User: The target is peptide deformylase from Gammaproteobacteria: MPVIWFKTRNGVGIAAPQVYISKRVIIVASRPNPRYPDAPEMNAVVMVNPEILEFSSETCLGEEGCLSVPDERGQVERAEMVKVKYLTLQGEAVETIFHGFPARIVQHEVDHLNGILFVERIS
The starting design is a 92-residue minibinder: DNFNRDNFEYILNMIRDRLERVFGDDVDIIVDPYRGTLKGVAYDITFYIDVDDVSLRLYMYDDDGEPLAPVKIYSRDDIVIVLLKIVLIVNN

Predicted structure:
């Protein structure tokens, strides 16, 4: 049996397809860690059916990697701000604005729900 | 659908199968469907799942042995949250 390597120990977000569940659910959980020591800390946010309503015109280049593409990392340009509509686990509709690194995570994880990997967006 | 004894084995095996697919040989999982329990170790994270006909509960412990915030779900529809939190913590 071939050996499959998973070297991602600095998880700050995840989407349901990465655990082989066909649901539109993500978790965004920015925190400082060895790979992203300057990441802002936030309470983890579970988002059901997230939809990005708005992307800022301003973008930031940043390093990304994920479980779905082992041994790959790359610089990806993302909007600096996103406005997101989603449901909580209790079914409450929420709109939230994310900036910077949390905004990057949201865009990354929503791409997973749409079948897009970060390697498709390397500039 | 909620949890009941007729589906404990299916639920716990499904969780194990997903986690084994994610982590390969880097996770060790023991399922006891009679007791309704799952115990796993991935890298330096220990996790434990306990299910009865009311809820499924996830307990996790970090590499220092300190308990992390537990997770409790009342619907099988929320099993995805348990999987996501395990994988997120292990990759942290």
Where do they meet?

Model: The binder's second helix lays L83, L84, V87 and L88 across a hydrophobic patch that includes target I14, V19 and I27. Its first helix meets target Y20, and its D44 forms a salt bridge with target R9. Every structure and effect here is a computed prediction, with no binding measured.

User: The first mutant combines K39Y, Y43D and D78G. Strand residue K39 has no lasting contact, loop residue Y43 grazes target F6, and D78, in the second helix, grazes target L89. Tighter, looser, or the same?

Model: Tighter, by prediction, so this becomes the working design. D43 takes over from D44 in the salt bridge to target R9, while Y39 and G78 make no regular contact. The acid may be better placed there, but no change is tested alone.

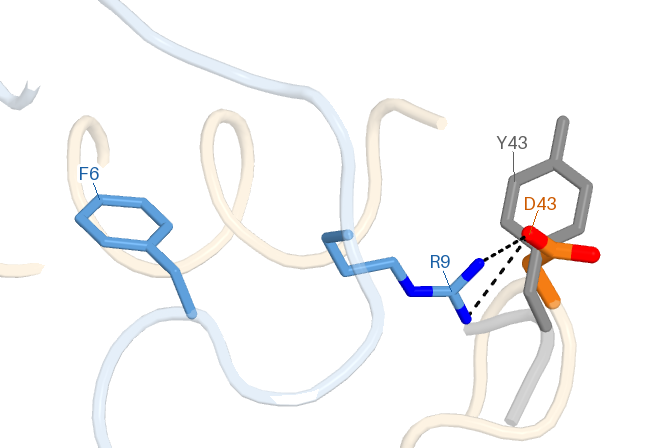
Y43D beside target F6 and R9, with the old side chain gray, the new one orange and target residues blue. The close-ups each come from a single predicted structure, whose polar contacts are dashed; the text goes by what most predictions agree on, which may be fewer bonds.

User: L88, in the second helix, rests against target G11, G13, I14 and I27. Is L88W an improvement?

Model: No, a large predicted step backward, with no reliable placement for the binder. Leucine lies close to the backbone at those glycines, probably leaving too little room for tryptophan.

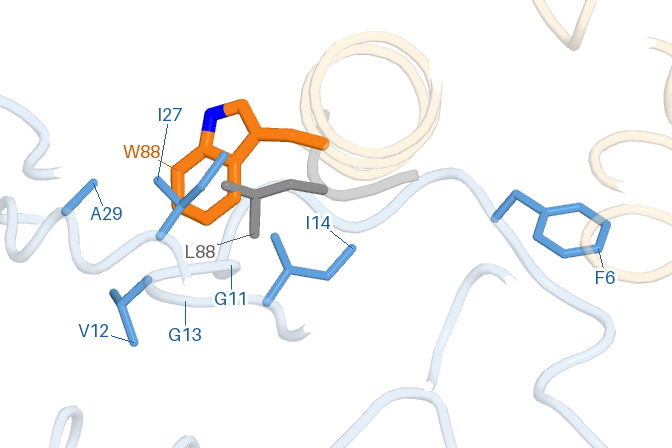
L88W with target G11, G13, I14 and I27.

User: Next come D63S, D77E and L83E. Loop residue D63 has no regular contact; in the second helix, D77 brushes target K23 and L83 covers target V19 and I21. Is this a downgrade?

Model: Yes, a severe one in the prediction, leaving the binding mode uncertain. A charge against two hydrophobic side chains makes L83E the likeliest cause, though it is not isolated.

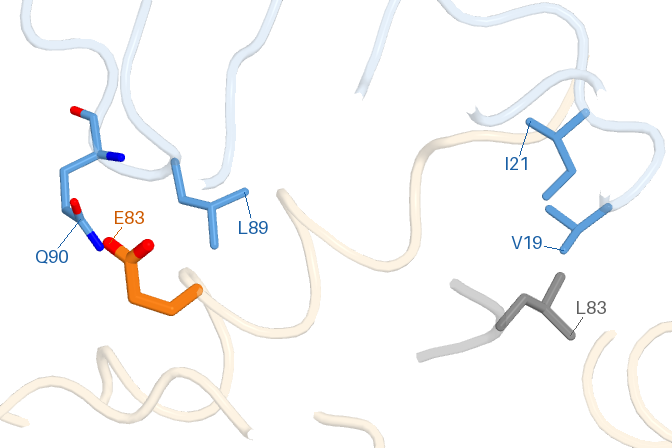
L83E, overlaid on the earlier design's pose, near target V19 and I21.

User: L84 sits mid-helix against target I14, A16, V19 and I27. Which way does L84F push binding?

Model: Sharply downward, as modelled. The ring also reaches target A15, V25 and I26, but the binder shifts, and V80, L88 and N91 each lose a contact. The extra bulk seems to unseat the helix.

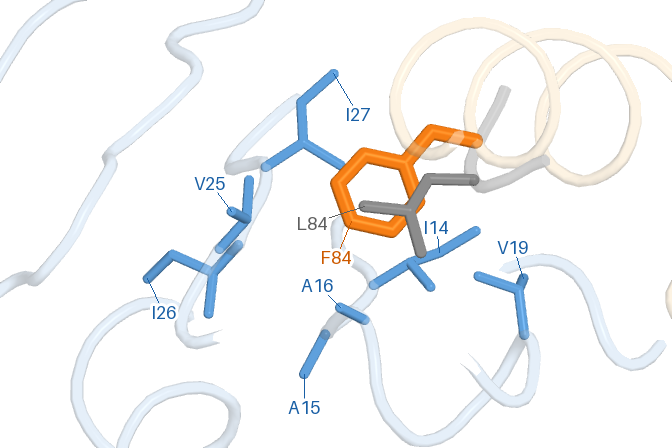
L84F among target I14, A15, A16, V19, V25, I26 and I27.

User: Its neighbor K85 only skims target I27. Is K85I beneficial, detrimental, or neutral?

Model: Predicted beneficial, and it joins the working design. I85 meets target F6, as does binder A69, while binder L68 and P70 gain backbone hydrogen bonds to target K7 and W5. Replacing a charge with a compact hydrophobic group plausibly lets the two strands pair.

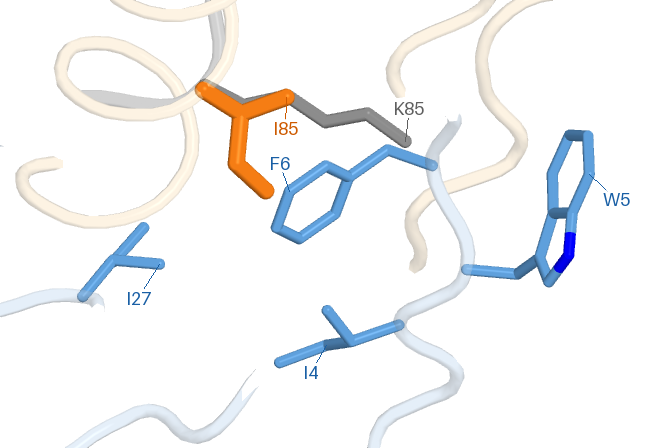
K85I with target I4, W5, F6 and I27.

User: Now take R18L, A69Y and I85W. R18, in the first helix, touches target Y20 and hydrogen-bonds to its backbone; A69 and I85 flank target F6. Does this mutant affect binding?

Model: It seems to: predicted binding weakens. L18 moves to target I21, Y69 to target W5, and W85 to target I27 and A44. The backbone bonds from L68 and P70 disappear, suggesting that the larger rings, singly or together, separate the strands.

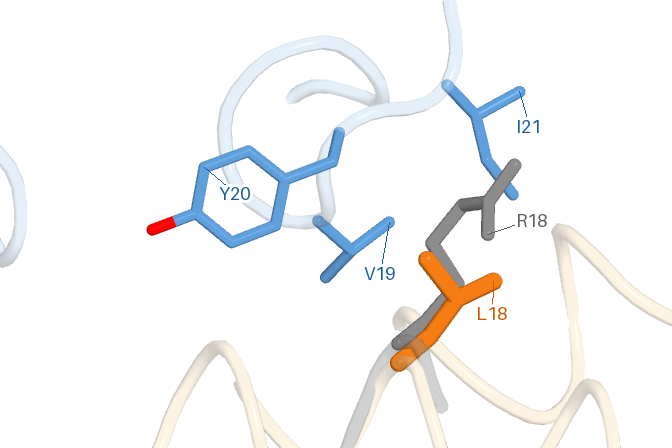
R18L near target V19, Y20 and I21.

User: What about R18T alone, replacing that same link to target Y20: tighter, looser, or the same?

Model: About the same in the prediction, so R18 stays. Threonine touches target V19 instead. The arginine's hydrogen bond appears dispensable, so its loss probably does not explain the previous mutant.

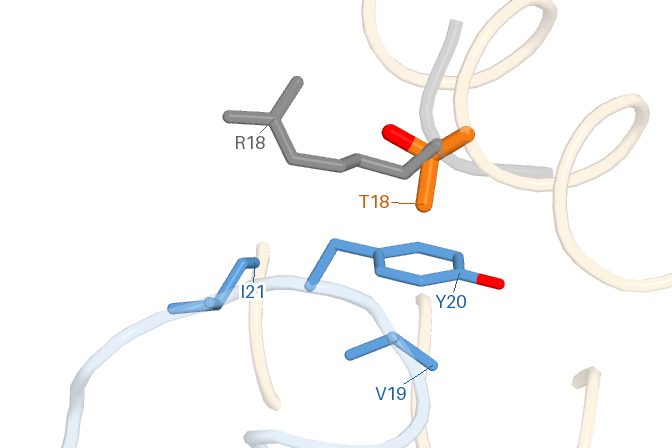
R18T beside target V19, Y20 and I21.

User: Strand residue P70 lies against target W5 and shares a backbone hydrogen bond with it. Does P70Y improve on the working design?

Model: Yes, a predicted improvement, and it is carried forward. Y70 keeps the bond and reaches target V3. Elsewhere a few contacts drop away, while binder V22 gains target L67 and binder P67 gains target W5. Tyrosine likely suits a strand better, supplying the backbone NH that proline lacks.

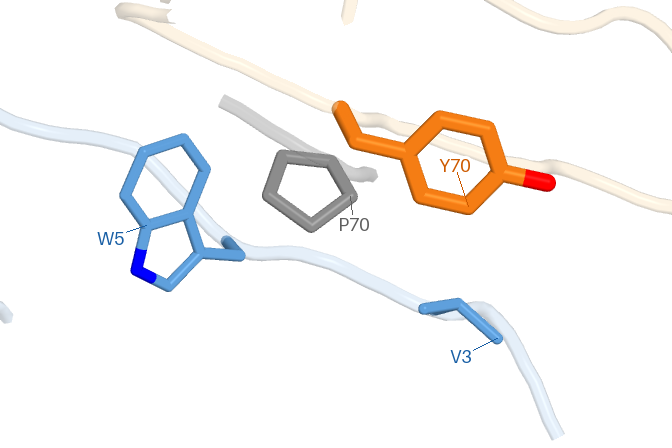
P70Y with target V3 and W5.

User: R21, in the first helix, leans on target Y20. Is R21M a downgrade?

Model: No, essentially a lateral move by prediction, and it is not kept. Methionine also meets that ring, suggesting the charge is unnecessary.

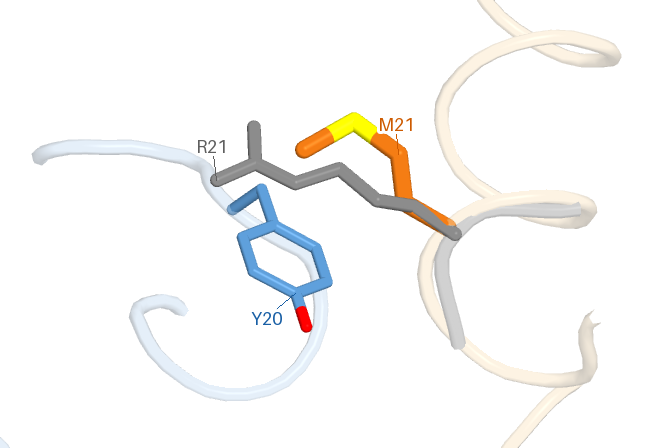
R21M next to target Y20.

User: The terminal residue, N92, lightly touches target N10 and R35. Which way does N92Q push binding?

Model: Nowhere; predicted binding stays put, and N92 remains. Q92 makes a hydrogen bond involving backbone with target R35, perhaps worth little at a mobile chain end.

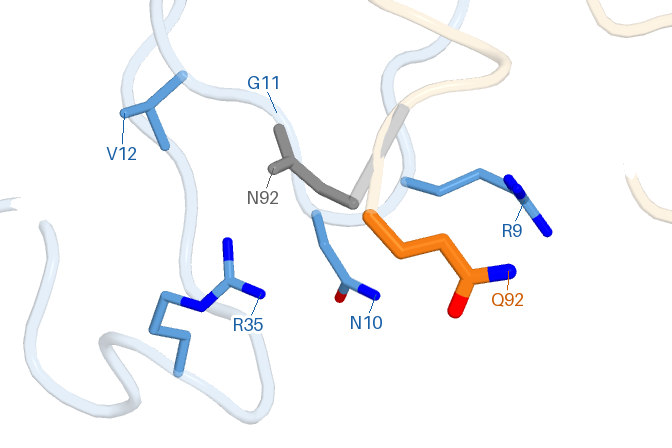
N92Q near target R9, N10 and R35.

User: N91, in the same tail, contacts target L67. How would you label N91F?

Model: Neutral, as computed, so it is left out. Phenylalanine meets the same leucine, and binder L84 gains target A16. The contacts don't explain why this hydrophobic match brings no advantage.

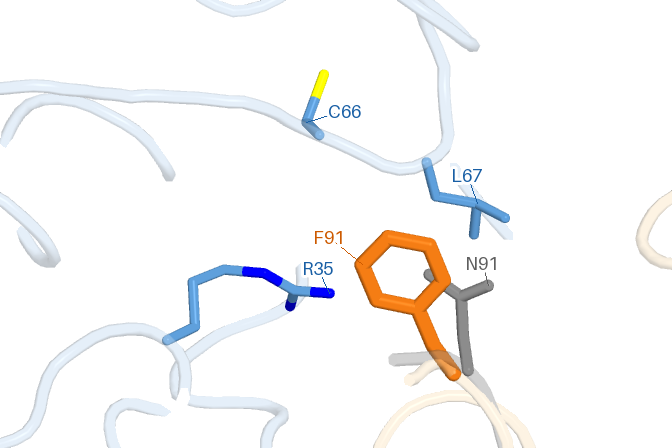
N91F with target R35, C66 and L67.

User: Back at R21, against target Y20, does R21K affect binding?

Model: It doesn't appear to in the prediction, and R21 stays. Lysine keeps the contact, although binder V22 loses target L67, as it does with R21M. A long, flexible side chain seems sufficient here.

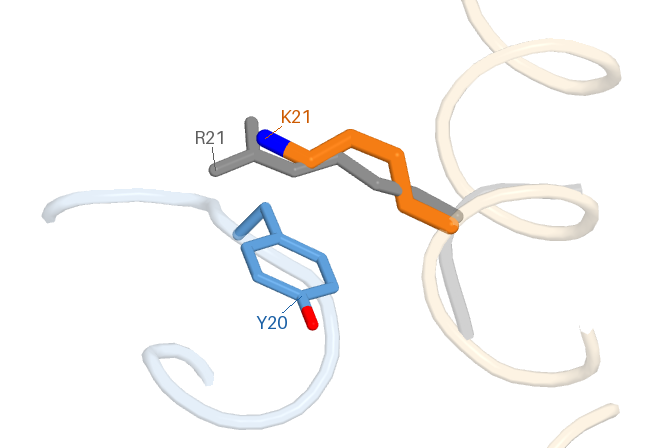
R21K beside target Y20.

User: Binder P67, in the loop before the pairing strand, touches target W5. What is the verdict on P67K?

Model: The same predicted binding, so proline is retained. Lysine also lies against the tryptophan, presumably using its hydrocarbon stem in place of proline's ring.

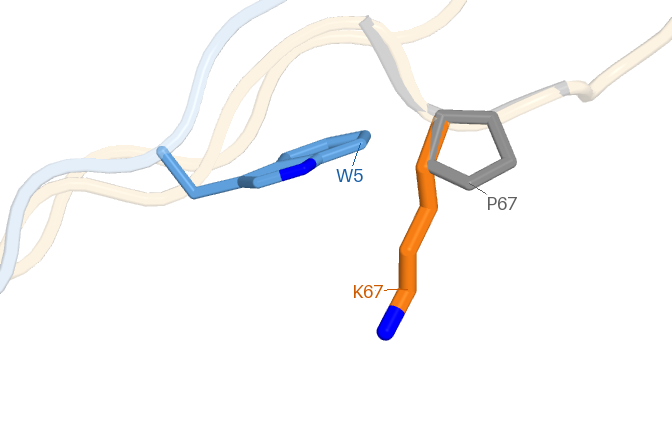
P67K against target W5.

User: Consider R21M, L84F and L88A together. R21 meets target Y20, L84 nestles among target I14, A15, V19, V25 and I27, and L88 spans target T8, G11, G13, I14 and I27. An improvement?

Model: No, a big predicted step backward, without a trustworthy docked position. R21M alone is neutral, which points to the leucine changes. Shrinking position 88 does not rescue phenylalanine at 84 and may remove useful packing.

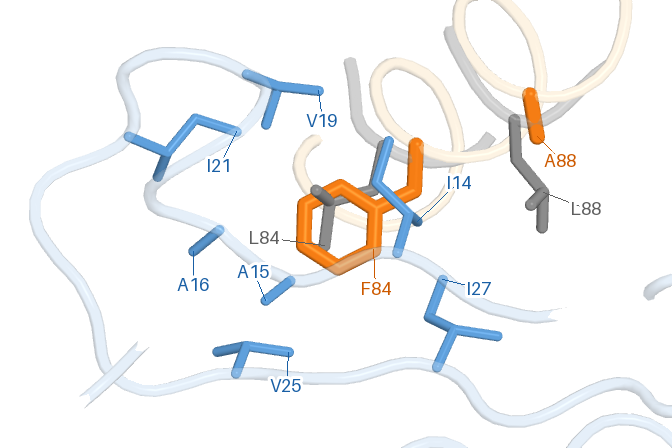
L84F and L88A with target I14, V19, V25 and I27.

User: Next are P67S, K72L and Y74V. P67 touches target W5, strand residue K72 contacts target V3 and pairs with its backbone, and loop residue Y74 covers target M1 and P2. A downgrade?

Model: Yes, a large predicted downgrade. S67 just grazes target K7, L72 moves to target I4 without the backbone bond, and V74 has no lasting partner. The strand seems to loosen at both ends, though no single change can be blamed.

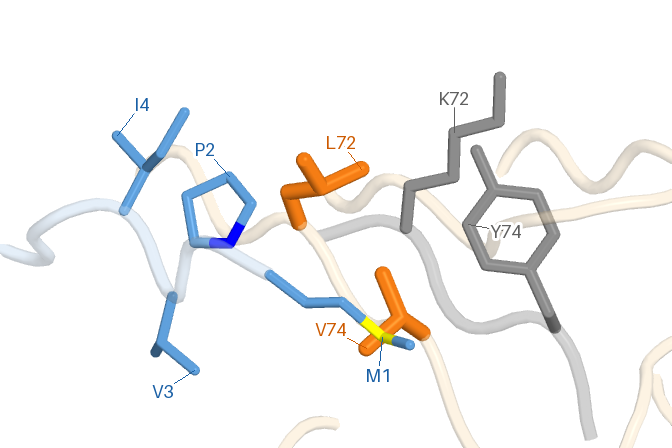
K72L and Y74V along target M1, P2, V3 and I4.

User: Take V22M, K72Y and V80W. V22, in the first helix, touches target Y20 and L67; K72 pairs with target V3; V80, in the second helix, meets target I21 and K23. Which way does binding go?

Model: Steeply downward, by prediction. Y72 preserves the pairing, M22 adds target V19, and W80 adds target V25 and L89. However, binder R18, L83 and L84 lose target Y20, V19 and A15, respectively. Added bulk may disturb the helices' seating, but the changes are not separated.

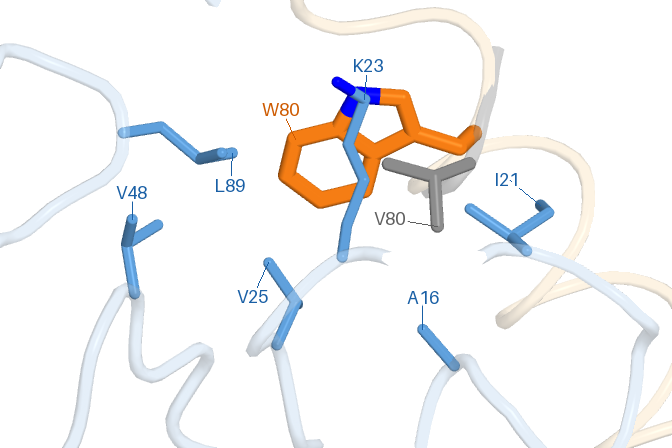
V80W among target I21, K23, V25 and L89.

User: Which design is best overall, and what does this target want?

Model: The working design with K39Y, Y43D, D78G, K85I and P70Y, predicted to be far better than the start, with a confidently modelled interface: DNFNRDNFEYILNMIRDRLERVFGDDVDIIVDPYRGTLYGVADDITFYIDVDDVSLRLYMYDDDGEPLAYVKIYSRDGIVIVLLIIVLIVNN

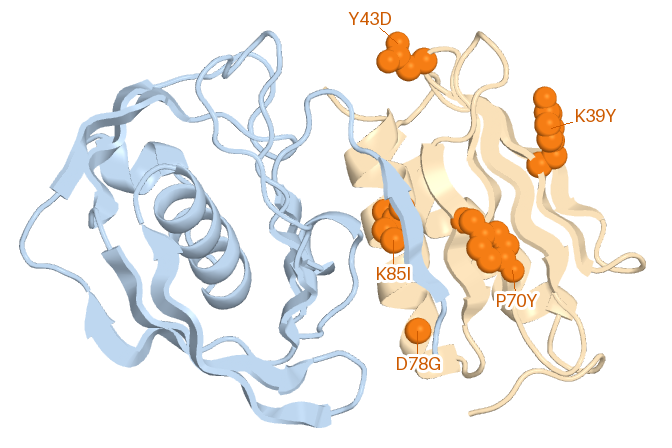
The final complex, with the target pale blue, the binder pale orange and side chains that differ from the start as orange spheres.

The predictions favor a helix of moderately sized hydrophobic side chains, V80, L83, L84, V87 and L88, over the patch around target I14, V19, I21 and I27. Beside it, they favor binder residues 68 to 72 pairing as a strand with target V3 to K7, helped by isoleucine at 85 against target F6 and tyrosine at 70. The best design also keeps Y74 over the target's N-terminus and D43 at target R9, though neither is tested alone. Binder positions 18, 21, 67, 91 and 92 tolerate the single changes tried without predicted gain.

The predictions argue against aromatic bulk at 84 or 88. On the weaker evidence of combined changes, they also disfavor a charge at 83, large rings at 69, 80 or 85, and changes that break the strand pairing.